Designing a small binder for a GYD family protein

The surface our binder covers is formed mainly by two helices of a GYD family protein from Chloroflexota. Every structure and every effect on binding described here comes from computation rather than from measurement.

The target sequence is: MPTYVILMHWTDQGVRAAADSVTRYRQAKAMFEPAGAIFKGIWWTTGPYDLMAVVEAPDEETLSVSLLQLAGTGNIRTESYRAFTETEAEQLFNKLR

The starting binder, a miniprotein of 89 residues, is: SPRIYDVSDPDELEAYLEELEAQGEALLAGMSDVDAVLKGLGRLFNLVPDFVKARVEDPDLQDEVLIEGSRRLAVVNKRALERRAAAAQ

Predicted complex (target, then binder):
């Protein structure tokens, strides 16, 4: 199942409610995992981003709908990246041989 | 919300969760535009924290209601996403 890296910023609203962030993650997990968006990890980060997650999802469309539903909370902005595992990267790059 | 629930009463908590799920089901049954259904489910998902903050004082109960409300909506949301995938074929 495809892997995605999700980088997140709090909005102004989100930073004011930052104390709720772990509970809101649990809510999002409960909402989106049944449809196949599996959280492999989540971190609250220092630096230019406020949160990072690694998610598996069946396709980019399913992920994008879930992210739009989550963005509708007004608490975060997201940037998503299709990521390749070590095994997937090896398979992809073997095509250059 | 015009309806007041005492979430410390297990029967009233279940009534709230059933109403939430029923609203989600009504969106799925009543609208042919699946993107509008998904948008409506997103709005219901976002109302649960507001309800919890307004009605529940116990922090452990707040988390329980928030998560269970999301699970109830997730069943309907999965069906909406499956309908969208079928329409894309």
């Amino acid at each position: 199942m495809p892997t995605y890296v999700i980088l997140m910023h709090w909005t102004d609203q989100g930073v004011r409610a930052a104390a709720d962030s772990v509970t809101r993650y649990r809510q999002a997990k409960a909402m989106f995992e049944p449809a196949g968006a599996i959280f492999k990890g989540i971190w609250w980060t220092t630096g230019p981003y406020d949160l990072m997650a690694v998610v598996e999802a069946p396709d980019e469309e399913t992920l994008s709908v879930s992210l739009l539903q989550l963005a509708g909370t007004g608490n975060i902005r997201t940037e998503s990246y299709r990521a390749f595992t070590e095994t997937e990267a090896e398979q992809l790059f073997n095509k250059l041989r | 919300s015009p309806r007041i629930y005492d979430v410390s009463d297990p029967d009233e908590l279940e009534a709230y969760l059933e109403e939430l799920e029923a609203q989600g089901e009504a969106l799925l049954a009543g609208m042919s535009d699946v993107d509008a259904v998904l948008k409506g489910l997103g709005r219901l998902f976002n109302l649960v924290p507001d309800f919890v903050k307004a009605r529940v004082e116990d922090p452990d109960l707040q988390d329980e209601v928030l998560i269970e409300g999301s699970r109830r909506l997730a069943v309907v949301n999965k069906r909406a996403l499956e309908r969208r995938a079928a329409a894309a074929q």

From the binder's second helix, Phe45 lies against target Gln27, Ala28 and Met31. The third helix runs alongside, from Asp63 at target Arg26 to Arg84 at target Glu61. Each design mutates the best binder so far, which we call the incumbent.

Does Asn46→Asp/Ala74→Leu/Lys78→Arg loosen the binder's hold on the target? Yes, the predicted hold is far weaker. In the incumbent, Asn46 hydrogen bonds to the backbone of target Gly72, while Ala74 and Lys78 meet target Pro34. The new design has no reliable bound position. Aspartate cannot donate a side-chain hydrogen bond and leucine may crowd the interface, but we cannot separate the three effects.

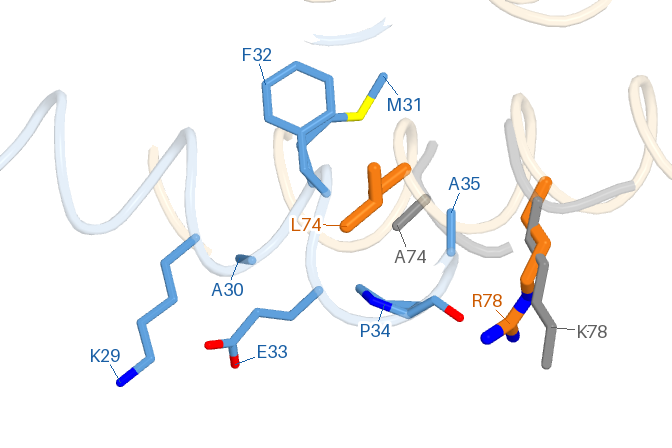
Ala74→Leu/Lys78→Arg is laid onto the earlier pose near target Met31 and Pro34, with old side chains gray, new ones orange and target residues blue. The close-ups each come from a single predicted structure, whose polar contacts are dashed; the discussion ignores those that don't recur across predictions.

Does Phe45→Gly/Ile67→Val/Ala74→Tyr leave binding better or worse? Far worse, by prediction, with no convincing complex. Glycine removes the ring that covers target Gln27, Ala28 and Met31, valine shortens the side chain against target Arg26, and tyrosine adds bulk beside target Pro34. Any of these could contribute.

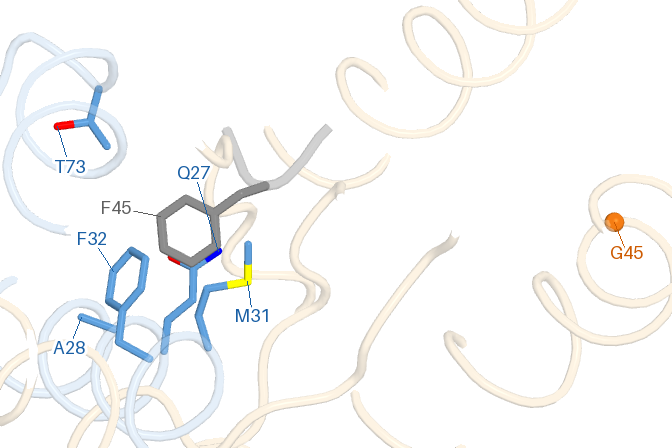
Phe45→Gly is laid onto the earlier pose beside target Gln27, Ala28 and Met31.

What is the verdict on Ile4→Val? Indifferent: predicted binding hardly changes, and the incumbent stays. Neither side chain in this binder loop keeps contact with the target. The pose does shift, bringing binder Leu41 onto the target and taking binder Leu38 off it, for no evident local reason.

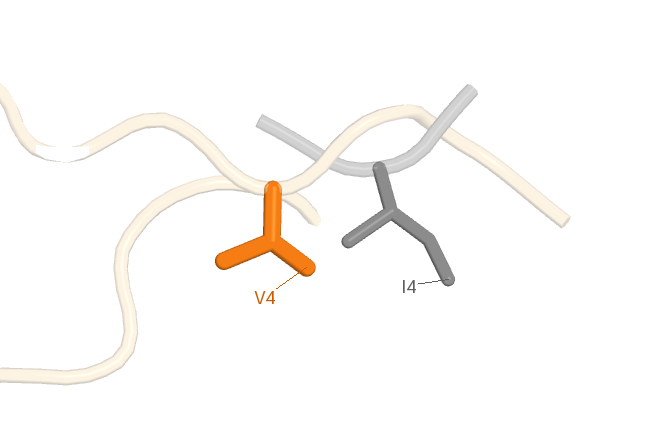
Ile4→Val is shown with the old binder laid onto the new pose and no target residue nearby.

Which way does Leu41→His/Phe45→Ile/Leu73→Tyr move affinity? Steeply downward, in the prediction. All three original residues sit around target Met31, although Leu41 only grazes it. The design finds no settled pose, perhaps because adding polar groups and removing the phenylalanine ring spoil a greasy patch suited to methionine.

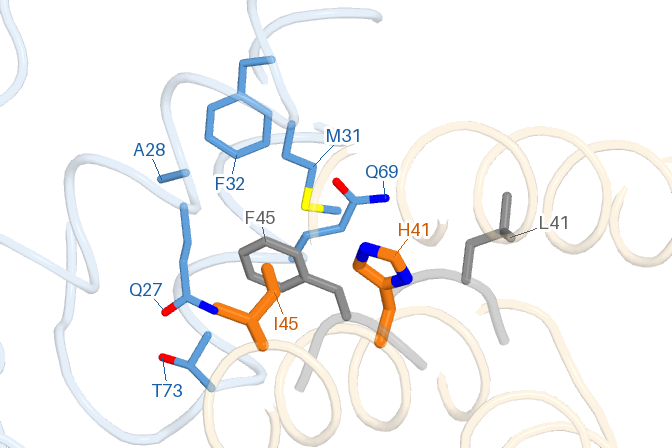
Phe45→Ile and Leu41→His appear with target Gln27, Met31, Phe32 and Gln69.

Is Leu66→Val an upgrade on the incumbent? No, it is a predicted downgrade. Leu66, on the third helix, rests against target Thr23 and Gln27, and with valine the binder's placement becomes uncertain. Valine reaches less far and is less comfortable in a helix, and either may matter.

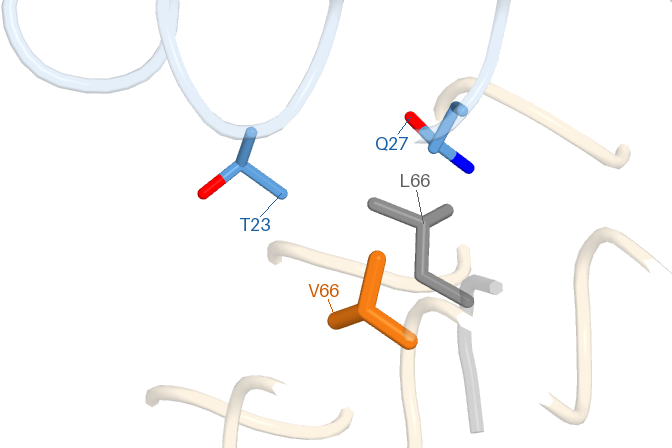
Leu66→Val is shown beside target Thr23 and Gln27.

Does Leu38→Ala weaken the hold? No, the computed hold becomes firmer, and this design is the new incumbent. Leucine, on the second helix, leans on target Val65 and makes a backbone hydrogen bond with target Gln69, whereas alanine only brushes target Leu68 and Gln69. However, binder Leu41 now engages target Met31 and Phe32, and Phe45 reaches target Arg24, while the third helix gives up some packing on target Met31 and Pro34. The smaller residue plausibly lets the second helix seat better.

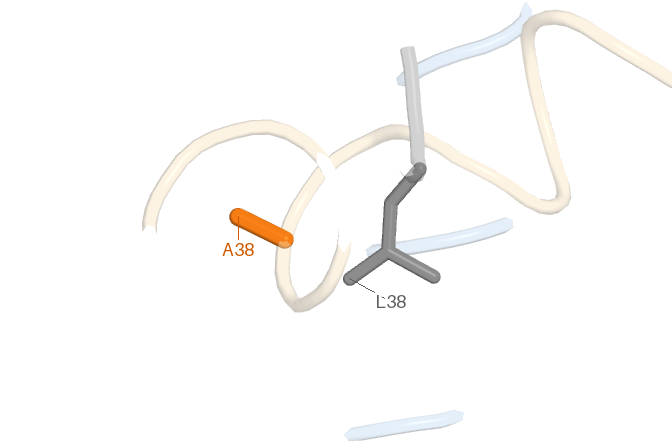
Leu38→Ala is shown with the old binder laid onto the new pose and no target residue close enough to draw.

Is binding better or worse with Asn77→Ser? Worse, the model says. Neither this incumbent's asparagine nor the serine holds a steady target contact. Elsewhere, binder Asp63 loses its hydrogen bond to target Thr23 and binder Arg71 meets target Ala30, but the contacts offer no clear explanation.

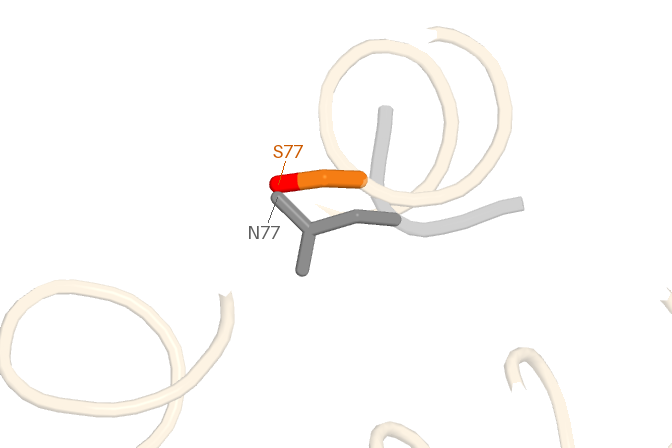
Asn77→Ser is shown with no target residue in drawing range.

How should we judge Arg43→Glu? As neutral: expected binding is about equal, so arginine stays. Neither residue engages the target steadily, which probably explains why reversing this second-helix charge matters so little.

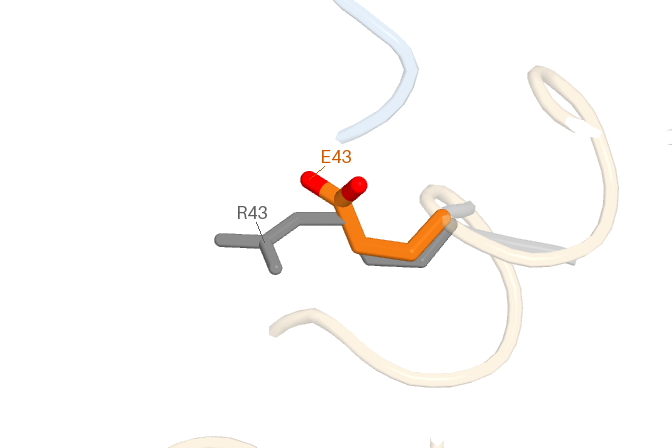
Arg43→Glu appears without any nearby target residue.

In which direction does Ile67→Glu shift affinity? Predicted affinity drops. Both side chains lie against target Arg26, but the salt bridge you might expect from glutamate does not appear. Binder Asp63 and Ser70 lose hydrogen bonds to target Thr23 and Gln27 respectively, and new packing by binder Pro49 and Arg71 apparently fails to compensate.

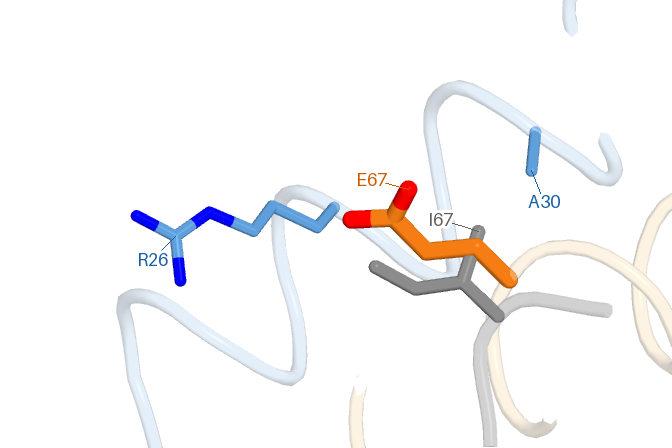
Ile67→Glu is shown beside target Arg26 and Ala30.

Does Lys39→Tyr improve on the incumbent? No, it is a large computed downgrade, without a dependable pose. Lys39, on the second helix, has no lasting target contact, so the contacts leave this loss unexplained.

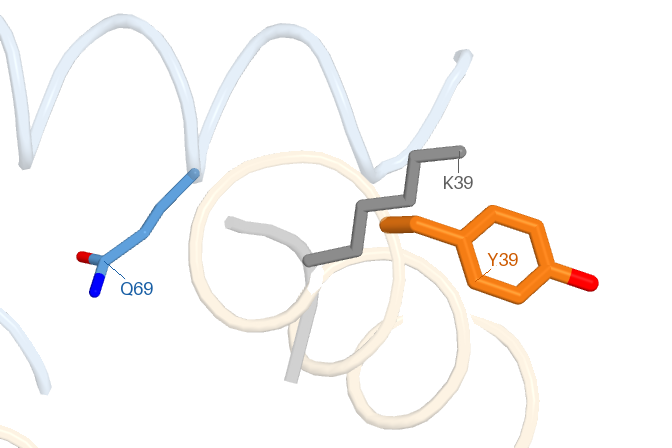
Lys39→Tyr appears near target Gln69.

May I ask whether Gly42→His reduces the binder's grip? Yes, the predicted grip weakens, and the pose becomes uncertain. Gly42 lightly touches target Gln69 and Thr73. Where helices pass this closely, there may be no room for a histidine ring.

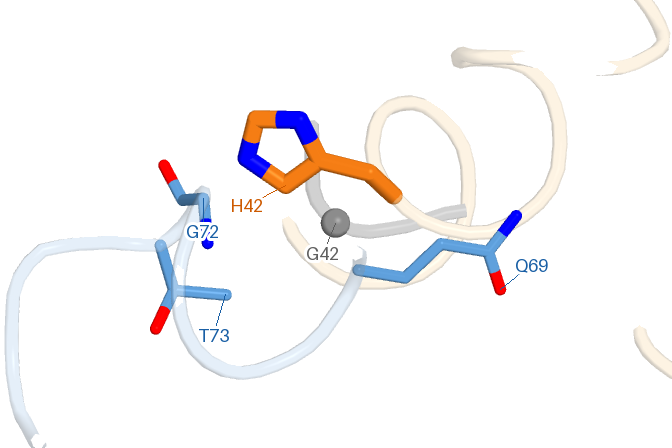
Gly42→His is shown with target Gln69, Gly72 and Thr73.

Does Leu44→Val/Ala74→Gly/Val75→Ile bind better or worse? Better, by prediction, and all three mutations carry forward. Their own contacts are slight: position 44 loses a faint touch on target Met31, position 74 goes from pressing on that methionine to skimming it, and Ile75 just reaches target Pro34. Elsewhere, binder Ala38 meets target Gln69, Phe45 gains target Phe32, and Asn46 hydrogen bonds to target Asn75. The third helix loses contacts with target Thr23 and a hydrogen bond to target Gln27. This suggests a useful reseating, though no single mutation can take the credit.

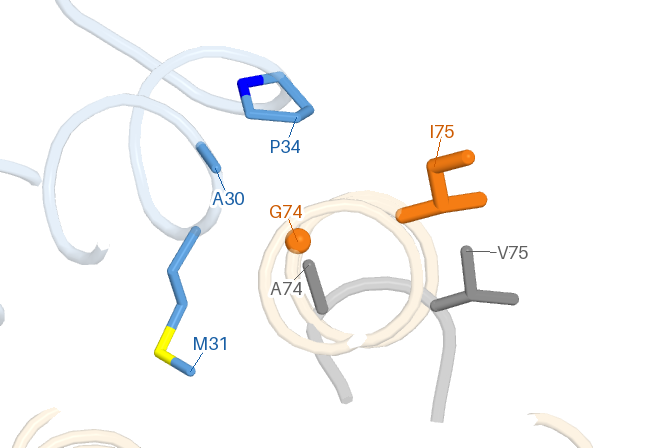
Ala74→Gly/Val75→Ile appears beside target Ala30, Met31 and Pro34.

What is the verdict on Lys39→Ser/Pro49→Thr/Asp63→Met? Strongly unfavorable: modelled binding is much weaker, with no trustworthy pose. The original residues only graze target Gly72, Gln27 and Thr23 respectively, too little to account for such a loss.

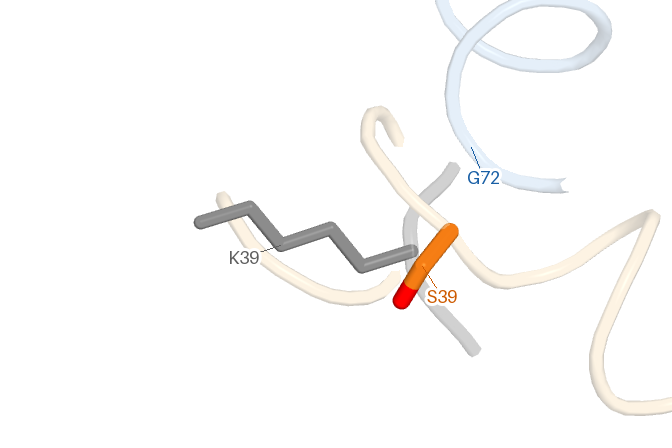
Lys39→Ser is laid onto the earlier pose near target Gly72.

Where does Ser70→Ile send affinity? Sharply down, according to the calculation. The small serine sits on the third helix directly against target Met31, and with isoleucine no clear complex emerges. A greasy side chain might seem to suit methionine, but this branched one is probably too bulky.

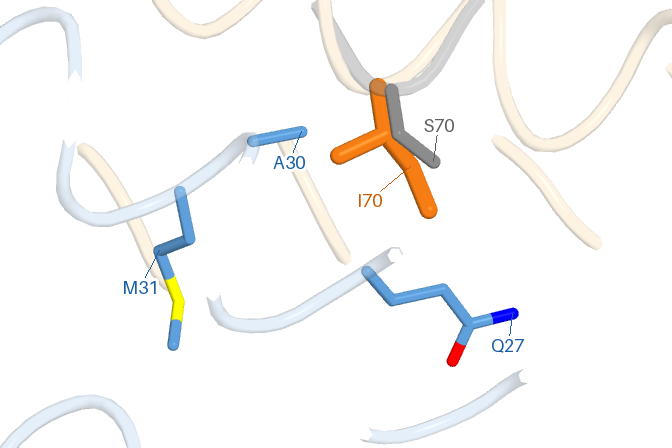
Ser70→Ile is shown with target Gln27, Ala30 and Met31.

Is Arg43→Asp/Leu66→Ile/Asn77→Lys an upgrade? No, predicted binding is far poorer, and the binder cannot be placed reliably. In the incumbent, Arg43 brushes target Gly72, Leu66 rests on target Gln27, and Asn77 hydrogen bonds to target Gln69. Lysine may disrupt that bond and isoleucine may fit less well, but neither is tested alone.

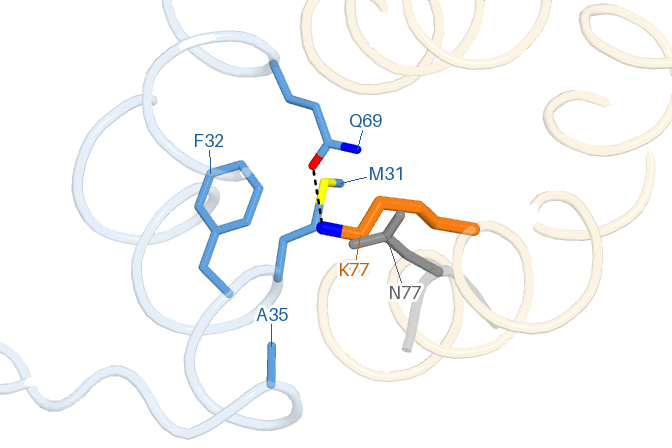
Asn77→Lys appears among target Met31, Phe32, Ala35 and Gln69.

Does Pro49→Phe reduce the hold on the target? Yes, the computed hold is greatly reduced. Proline scarcely meets target Gln27, whereas phenylalanine spreads over target Asp20, Thr23, Arg24 and Gln27. Binder Ser70 also gains a hydrogen bond to that glutamine. Yet binder Leu41 and Phe45 both lose target Phe32, and Phe45 loses target Arg24. The design seems to trade hydrophobic packing at the center for contact with a polar rim.

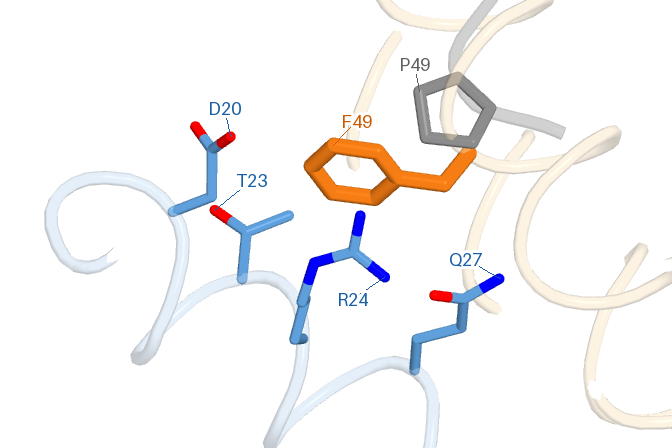
Pro49→Phe is shown against target Asp20, Thr23, Arg24 and Gln27.

Does Leu41→Met leave binding better or worse? Better, in the prediction, and it becomes the incumbent. Like leucine, methionine lies against target Met31 and Phe32. Binder Ser70 gains packing on target Gln27, while Ala38 loses target Gln69. The flexible, unbranched side chain may simply fit the same hydrophobic patch more snugly.

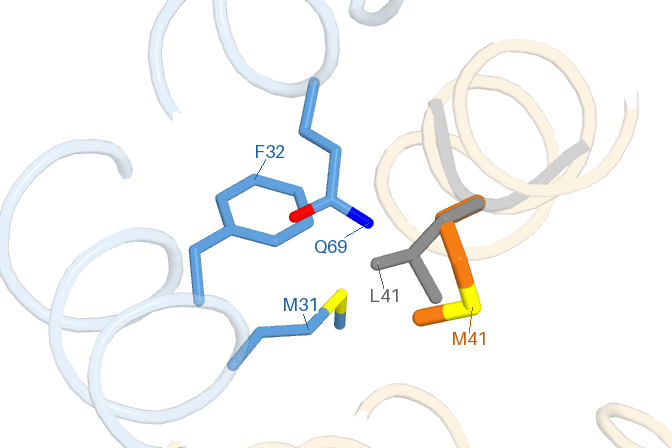
Leu41→Met appears with target Met31, Phe32 and Gln69.

How does Val34→Leu/Arg43→Glu/Ile67→Val fare? Unfavorably, with much weaker predicted binding. Position 34 loses its light touch on target Val65, Glu43 just reaches target Gly72, and Val67 only skims target Arg26 and Ala30, where isoleucine sits firmly on target Arg26 and Gln27. Despite gains elsewhere, binder Ala38, Phe45 and Ser70 lose target Leu68, Phe32 and Met31 respectively. Since Arg43→Glu alone is neutral in an earlier incumbent, suspicion falls on the other two.

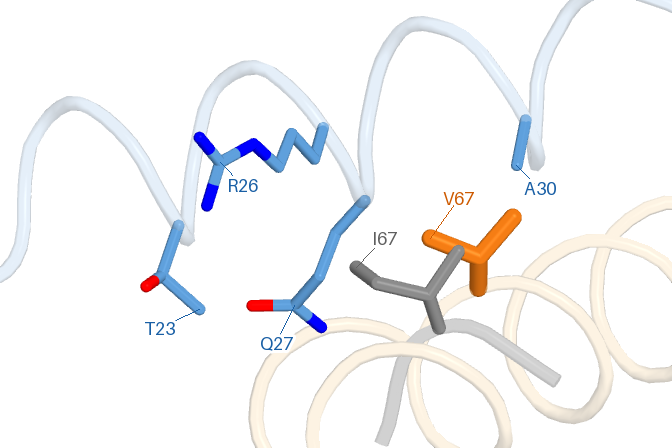
Ile67→Val is shown near target Thr23, Arg26, Gln27 and Ala30.

Which way does Ala36→Val/Pro49→Phe/Lys78→Ala push affinity? Far downward, by prediction, leaving no credible pose. Ala36 has no steady target contact, but Lys78 lies along target Pro34 and Ala35, packing that alanine would probably lose. Pro49→Phe, harmful alone in the previous incumbent, may well contribute again.

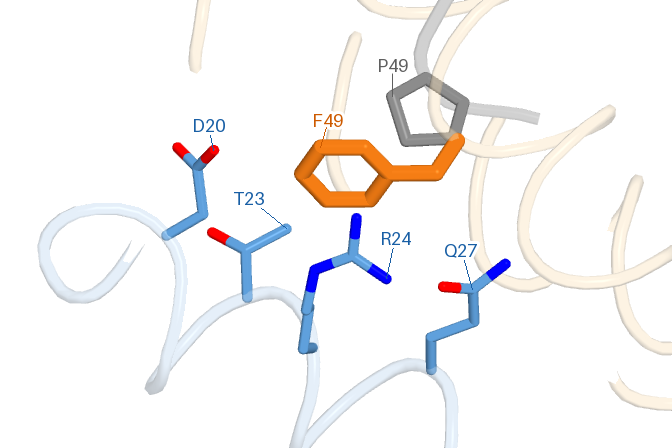
Pro49→Phe appears beside target Asp20, Thr23, Arg24 and Gln27.

The best design overall carries Leu38→Ala/Leu41→Met/Leu44→Val/Ala74→Gly/Val75→Ile. It is predicted to bind far better than the start, with a confidently modelled interface.

Its sequence is: SPRIYDVSDPDELEAYLEELEAQGEALLAGMSDVDAVAKGMGRVFNLVPDFVKARVEDPDLQDEVLIEGSRRLGIVNKRALERRAAAAQ

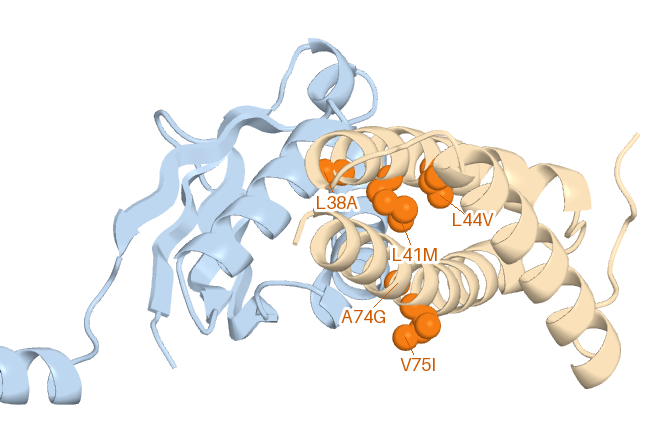
The whole final complex shows the target in pale blue, the binder in pale orange and the side chains changed from the start as orange spheres.

What, then, does this target want from a binder? The predictions favor a hydrophobic center over target Met31 and Phe32, supplied by a flexible Met41 and an aromatic Phe45, with Leu73 also against target Met31. Around it, they favor keeping the aliphatic Leu66 and Ile67 along target Arg26 and Gln27, and the long Lys78 against target Pro34 and Ala35. The binder's Asn46 and Asn77 provide hydrogen bonds, to the backbone of target Thr73 and to target Gln69 respectively.

The predictions also favor small residues at binder positions 38, 42 and 70, and possibly at 74, which never changes alone. They argue against phenylalanine at 49, tyrosine at 39, glutamate at 67 and shorter side chains at 66 or 77. Above all, they discourage adding contacts at the rim when doing so pulls the binder off the hydrophobic center.